# Mutating a nanobody against Leptospira TolC

The target is outer membrane protein TolC from Leptospira ryugenii.

Target sequence (possibly a single domain): MKIDEALQIMQSSLDSLKESEVIKVSIKVTPELVLLGKGSPFDSLGFVTLMTEMEDRMSRLTGQDIFFNIMEVSNFNIDNPFLSAQAFGEYMISLV

Starting nanobody, numbered sequentially along the chain: EVQLVESGGGLVQAGGSLRLSCVASGIPGGLIAMAWYRQPPGNERDWVATIFEDYTSYADSVKGRFTVSRDNAKNTLYLQMNSLEPEDTATYYCWDVINQIWGQGTLVTVSS

The two are predicted to dock like this:
Amino acid sequence: MKIDEALQIMQSSLDSLKESEVIKVSIKVTPELVLLGKGSPFDSLGFVTLMTEMEDRMSRLTGQDIFFNIMEVSNFNIDNPFLSAQAFGEYMISLV
Amino acid sequence: EVQLVESGGGLVQAGGSLRLSCVASGIPGGLIAMAWYRQPPGNERDWVATIFEDYTSYADSVKGRFTVSRDNAKNTLYLQMNSLEPEDTATYYCWDVINQIWGQGTLVTVSS
Repeated sequence: MKIDEALQIMQSSLDSLKESEVIKVSIKVTPELVLLGKGSPFDSLGFVTLMTEMEDRMSRLTGQDIFFNIMEVSNFNIDNPFLSAQAFGEYMISLV
Repeated sequence: EVQLVESGGGLVQAGGSLRLSCVASGIPGGLIAMAWYRQPPGNERDWVATIFEDYTSYADSVKGRFTVSRDNAKNTLYLQMNSLEPEDTATYYCWDVINQIWGQGTLVTVSS
């Protein structure tokens, strides 16, 4: 999996969240999009649903049972949590 | 709108215990990632503890003395503080990591 493919999985997941009205606005995925922390557009429901949607899409694409563990993201710091789309995309690549 | 209200602060003698509560409202999806911070008088706000799903982490200065927990049925975050020391004196704040909302704080004073 390449970073562009990981970011596309994120985009498809966000488009589904908008369609189901879990998020109220369309969100364009850029490498700089903040998924968690200062500058994030997500509330708790949006964040959890996004993670679940991406897990489901990756599991279908890879044929594996994919479950995210944010504690495993490189440089993730539980005492000051921050997560960009780029960093999470790199984590997604590491799982396949 | 998400709001966080801390309570349970007060004056306690060194060696004592205190339990702080943080009641959340307006959080669709529940309490997923929550933290406690504290601001000692005249100092910057310092991280104390985080609870993220099933994971907890603590600042070295409070490990073994403080326990963070939550009750999602009550939308409440807790901080159990045991073996309190005068250096634990601070205003304690809860922080919702995902929604990026601070509470207004509750003052804890530990007397020697």

All structures and outcomes here are computed predictions, not measurements, and real binding may differ.

## Round 1: V97->W

Problem: Binder V97, in CDR3, rests against target P81. What happens with the much larger tryptophan?

Solution: The mutation is computed to be unfavorable, and the starting design remains the current lead. The variant cannot be placed reliably; perhaps the indole needs more room than this spot offers.

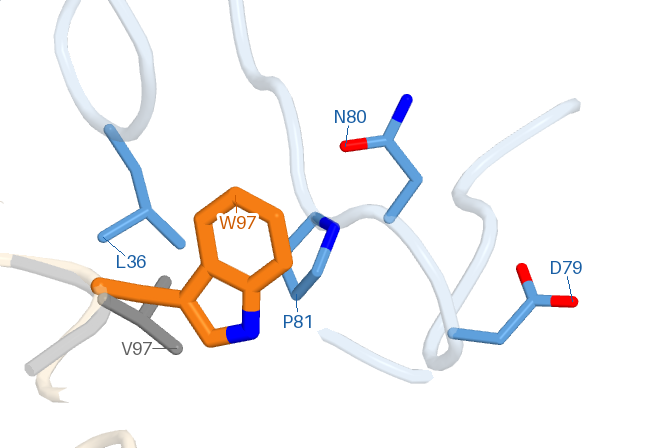
V97->W near target L36, D79 and P81, with the old side chain gray, the new one orange and target residues blue. Here and below, any dashes link polar atoms that lie close in one sampled model; the text counts only contacts that most of the models share.

## Round 2: G30->K/I98->F

Problem: Binder G30 in CDR1 grazes target S44, while I98 in CDR3 meets target L36, D43 and F47. How do lysine and phenylalanine fare?

Solution: The pair is computed to be strongly unfavorable and is dropped. No dependable binding arrangement emerges. Both mutations add bulk, and either could be responsible.

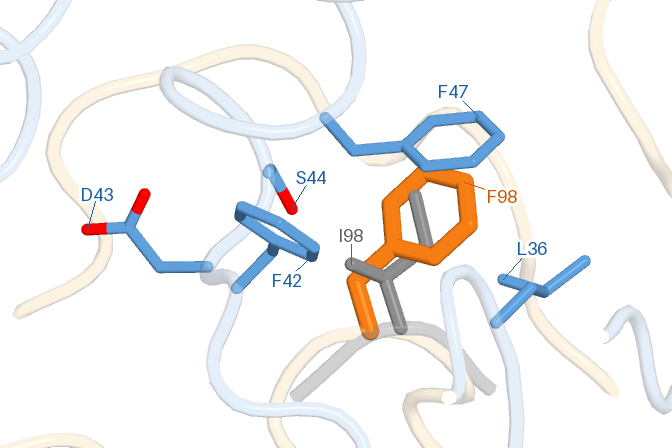
I98->F laid onto the earlier pose, near target L36, D43 and F47.

## Round 3: D96->E

Problem: Binder D96 in CDR3 only brushes target S44. Does lengthening this acid matter?

Solution: The change is computed to be about neutral, so the current lead stays. E96 finds no lasting partner, and the pose shifts. Among other exchanges, binder Y37 gains a hydrogen bond to target D79, while binder P28 loses its backbone bond to target L45. Gains and losses may cancel.

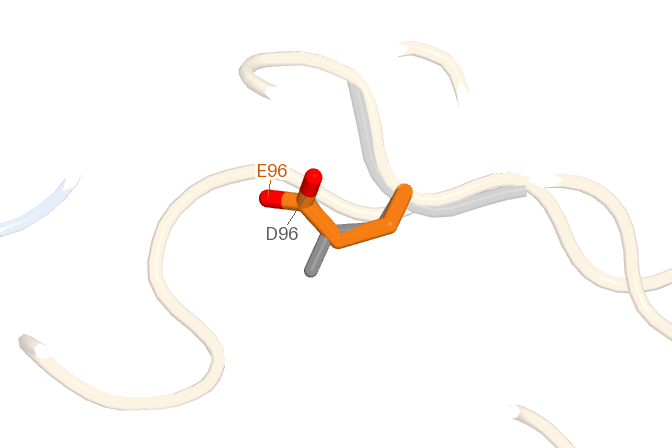
D96->E with the old binder laid onto the new pose and no target residue close enough to draw.

## Round 4: V97->A/I98->L

Problem: Binder V97 touches target P81, and I98 touches target L36, D43 and F47. What if the first shrinks and the second changes its branching?

Solution: Together they are computed to be strongly unfavorable, and neither is kept. The binder's placement becomes uncertain. Both residues remain hydrophobic, suggesting that shape matters at one or both positions.

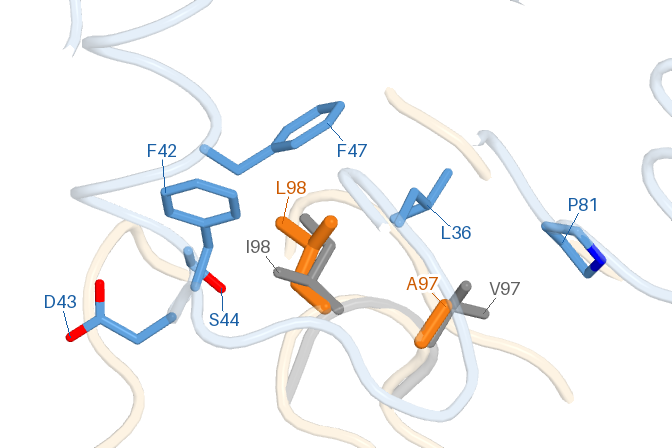
V97->A/I98->L laid onto the earlier pose, near target L36, F47 and P81.

## Round 5: D96->I

Problem: Binder D96 has only marginal contact with target S44. What does a hydrophobic isoleucine do here?

Solution: Isoleucine is computed to be unfavorable, so aspartate stays. There is no trustworthy pose to inspect, but since glutamate is tolerated, the loop may prefer an acidic or polar residue here.

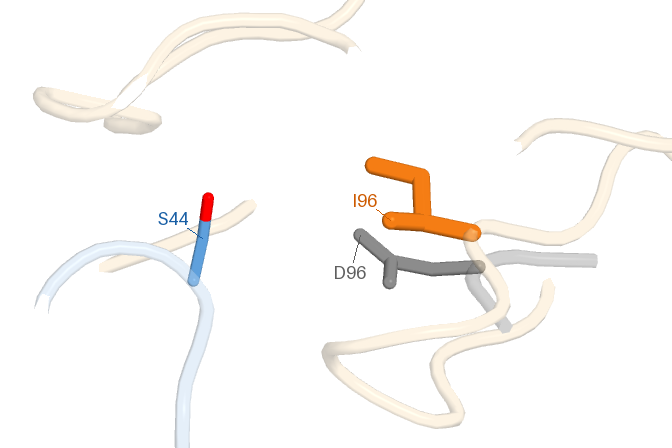
D96->I beside target S44.

## Round 6: Y55->F

Problem: Binder Y55 in CDR2 lies against target M71. What follows from removing its hydroxyl?

Solution: The removal is computed to be unfavorable and is not kept. The pose becomes uncertain, and the original contact does not explain why the hydroxyl matters.

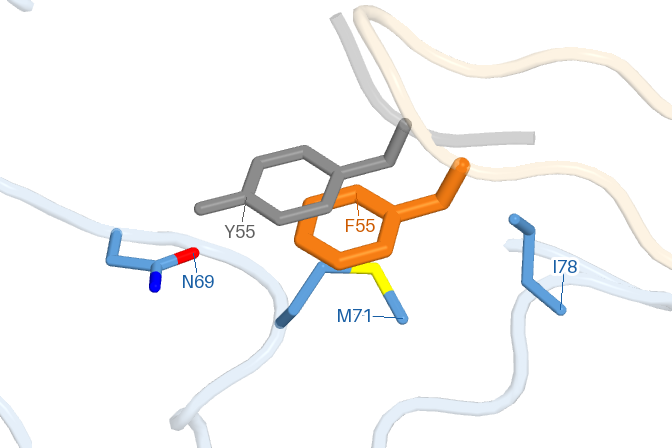
Y55->F near target N69, M71 and I78.

## Round 7: G29->H

Problem: Binder G29 in CDR1 skims target L45. How does a histidine ring affect the design?

Solution: The effect is computed to be unfavorable, and glycine stays. No clear docking is predicted, possibly because the loop needs glycine's small size or backbone freedom.

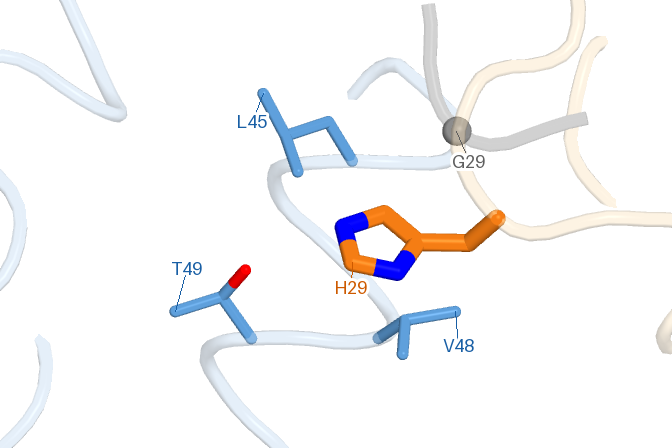
G29->H near target L45, V48 and T49.

## Round 8: I98->V/N99->D

Problem: Binder I98 meets target L36, D43 and F47. Its neighbor N99 touches target D43 and hydrogen-bonds to the backbone and side chain of target S44. What do valine and aspartate bring?

Solution: This pair is computed to be favorable and becomes the current lead. V98 contacts target L36, S44 and F47, while D99 settles against S44 and preserves the hydrogen bonding. Binder P28 trades its backbone bond to target L45 for contact with D43, and the binder's G29 backbone bonds to S44. A carboxylate plausibly suits the serine's hydroxyl and backbone NH, though neither mutation can be credited alone.

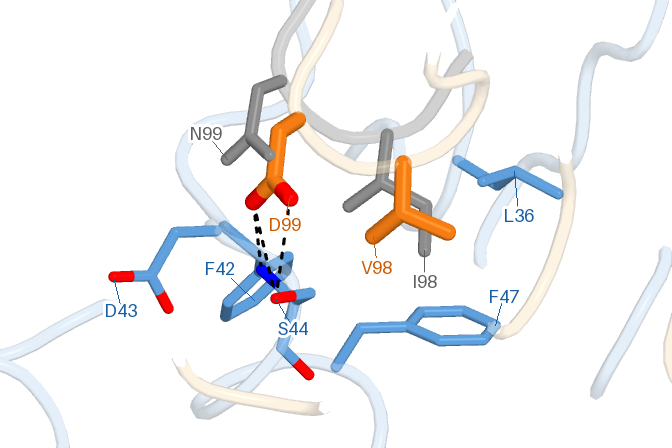
I98->V/N99->D near target L36, D43, S44 and F47.

## Round 9: S57->G

Problem: Binder S57 in CDR2 leans on target I78. What happens without its side chain?

Solution: Glycine is computed to be favorable and joins the current lead. It scarcely reaches I78. Binder Q100 gains a hydrogen bond to the target's S40 backbone, while binder Y37 loses one to the D79 backbone. These contacts offer no clear explanation.

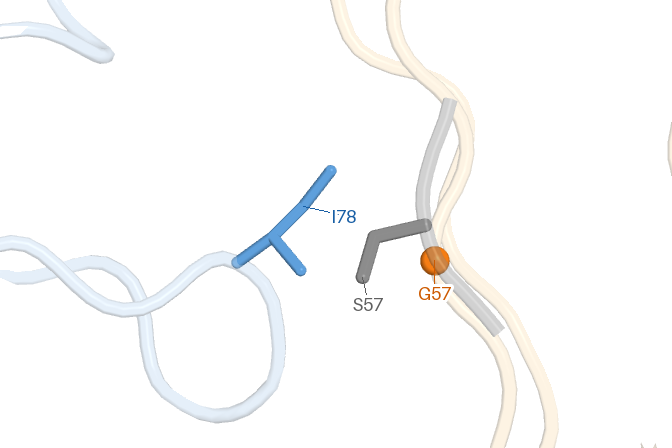
S57->G beside target I78.

## Round 10: I32->Q/F52->E

Problem: Binder I32 in CDR1 contacts target S44 and V48, and F52 in CDR2 contacts target L36, I70 and F76. How do polar replacements compare?

Solution: They are computed to be strongly unfavorable and are discarded. The complex cannot be modelled with confidence. Placing a charge against a hydrophobic patch is a likely cost, although glutamine may contribute.

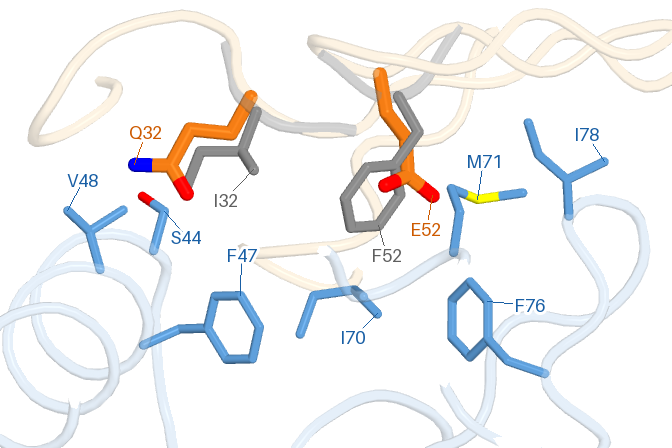
I32->Q/F52->E laid onto the earlier pose, near target S44, V48, I70 and F76.

## Round 11: G30->S

Problem: Binder G30 sits just within reach of target S44. Does a small serine make a difference?

Solution: Even this addition is computed to be strongly unfavorable, so glycine remains. S30 makes no persistent target contact. Binder V97 reaches target L36, but binder G29 loses its backbone bond to S44. Glycine may allow the loop shape that bond requires.

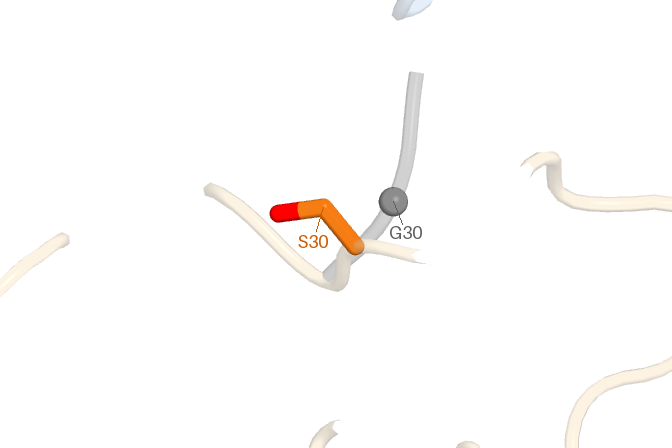
G30->S, with no target residue close enough to draw.

## Round 12: T50->N

Problem: Binder T50 in CDR2 touches target I78 and hydrogen-bonds to its backbone. What does asparagine do in its place?

Solution: The swap is computed to be strongly unfavorable and is set aside. The binder adopts a different pose, with N50 bonding to target N69 and touching M71. Threonine's compact, partly hydrophobic shape probably fits better beside I78.

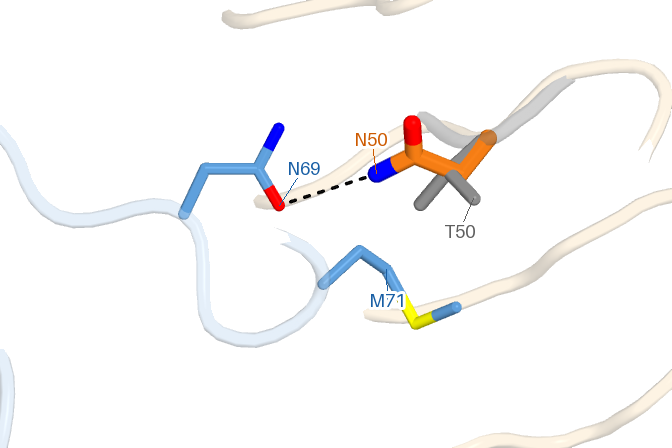
T50->N near target N69 and M71, with the old binder laid onto the new pose.

## Round 13: I32->S/T50->W

Problem: Binder I32 meets target S44 and V48, while T50 engages target I78. What if one shrinks and the other grows?

Solution: The combination is computed to be strongly unfavorable, leaving the current lead unchanged. S32 still touches V48, and W50 reaches target I70, M71 and I78. However, the pose shifts and binder F52 leaves target L36 and F76. Tryptophan may displace it, but the two mutations cannot be separated here.

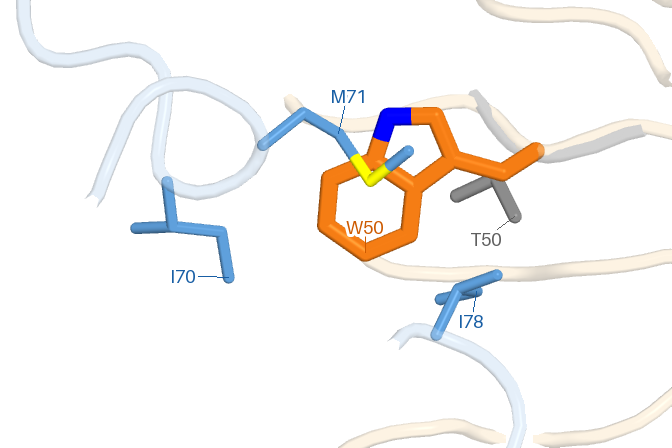
T50->W near target I70, M71 and I78, with the old binder laid onto the new pose.

## Round 14: I32->P

Problem: Binder I32 lies along the target helix at S44 and V48. How does proline behave there?

Solution: Proline is computed to be unfavorable, so isoleucine stays. P32 retains only V48, binder P28 loses target D43, and binder G29 loses its bond to S44. The rigid ring may distort CDR1.

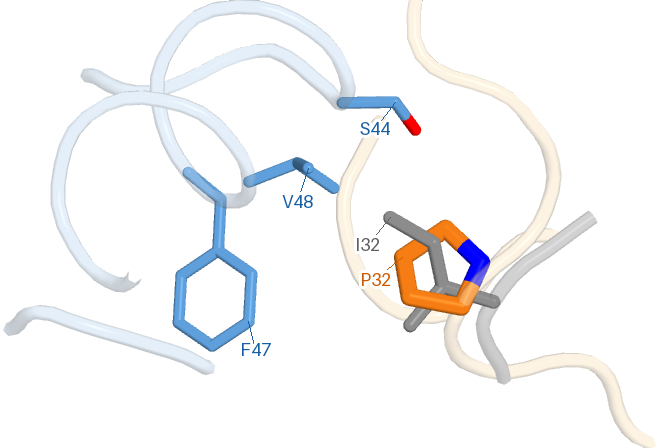
I32->P near target S44, F47 and V48.

## Round 15: A33->F

Problem: Binder A33 in CDR1 has no consistent contact with the target. What comes of adding a phenyl ring?

Solution: The ring is computed to be favorable and enters the current lead. F33 reaches target L36, I70, F76 and I78. Binder Y37 gains hydrogen bonds to target D79 and the I78 backbone, while binder T50 gives up its I78 bond and meets target M71. Covering the hydrophobic patch probably outweighs the losses, which include binder I32 leaving target S44 and binder W47 leaving D79.

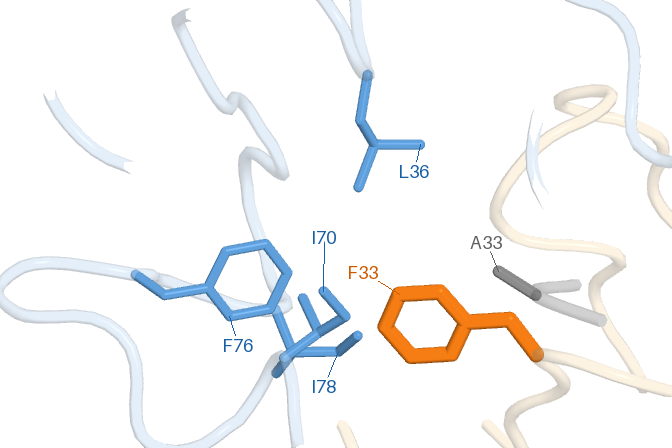
A33->F near target L36, I70, F76 and I78.

## Round 16: V98->S

Problem: Binder V98 nestles against target L36, S44 and F47. What changes with serine?

Solution: Serine is computed to be strongly unfavorable, and valine is retained. S98 touches only S44, and binder Y37 loses its bonds to target I78 and D79. L36 and F47 likely need a nonpolar partner.

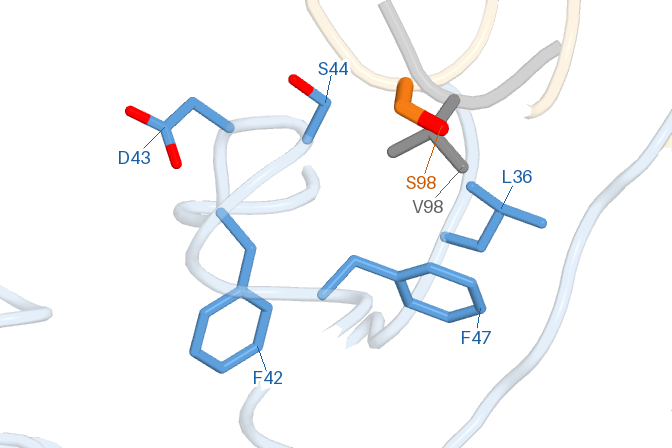
V98->S near target L36, S44 and F47.

## Round 17: D99->Q

Problem: Binder D99 hydrogen-bonds to the backbone and side chain of target S44. How does the longer, neutral glutamine compare?

Solution: It is computed to be strongly unfavorable, so aspartate stays. Q99 touches target D43 and keeps the backbone bond, but misses the S44 hydroxyl. Binder G29 also loses its bond to S44, and binder F33 leaves target I78. Since asparagine and aspartate both reach the hydroxyl, length probably matters.

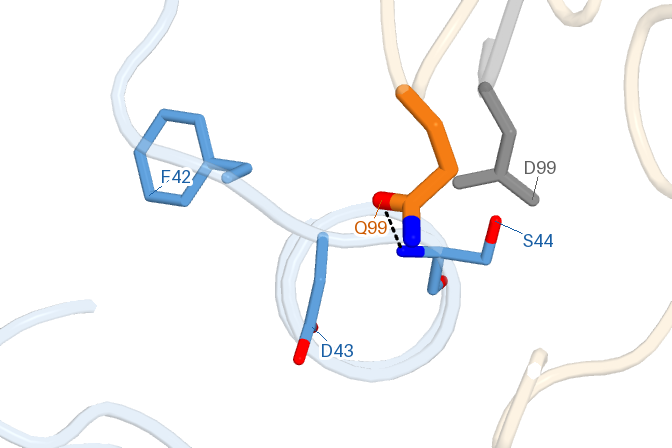
D99->Q near target F42, D43 and S44.

## What this target wants

The best design carries A33->F/S57->G/I98->V/N99->D and is computed to be far more favorable than the start.

Final sequence: EVQLVESGGGLVQAGGSLRLSCVASGIPGGLIFMAWYRQPPGNERDWVATIFEDYTGYADSVKGRFTVSRDNAKNTLYLQMNSLEPEDTATYYCWDVVDQIWGQGTLVTVSS

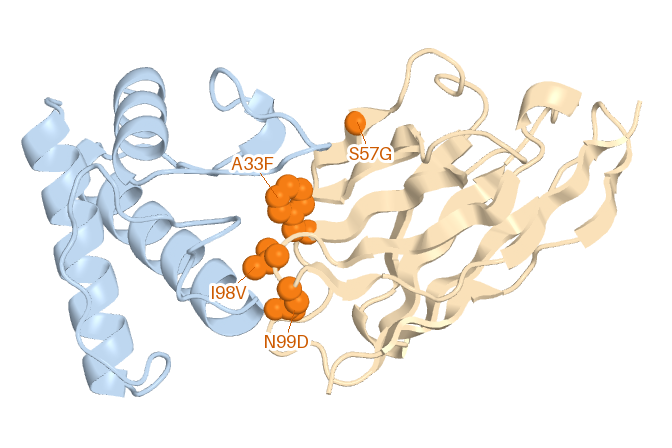
The whole final complex, with the target pale blue, the binder pale orange and side chains that differ from the start as orange spheres.

The predictions favor an aromatic residue at binder position 33, covering target L36, I70, F76 and I78. They also favor a compact, beta-branched hydrophobic residue at 98 against target L36 and F47, and a short hydrogen-bond acceptor at 99, which holds target S44 together with the binder's G29 backbone.

Around these, the preferred design keeps binder I32 against target V48, V97 against target I78 and P81, T50 against target M71, and the rings of F52 and Y55 beside target N69. Framework Y37 supplies hydrogen bonds to target I78 and D79.

On the binder, the predictions also favor glycine at 29, 30 and 57, an acid at 96 and tyrosine's hydroxyl at 55. They argue against proline at 32, asparagine at 50, tryptophan at 97, serine at 98 and the longer glutamine at 99.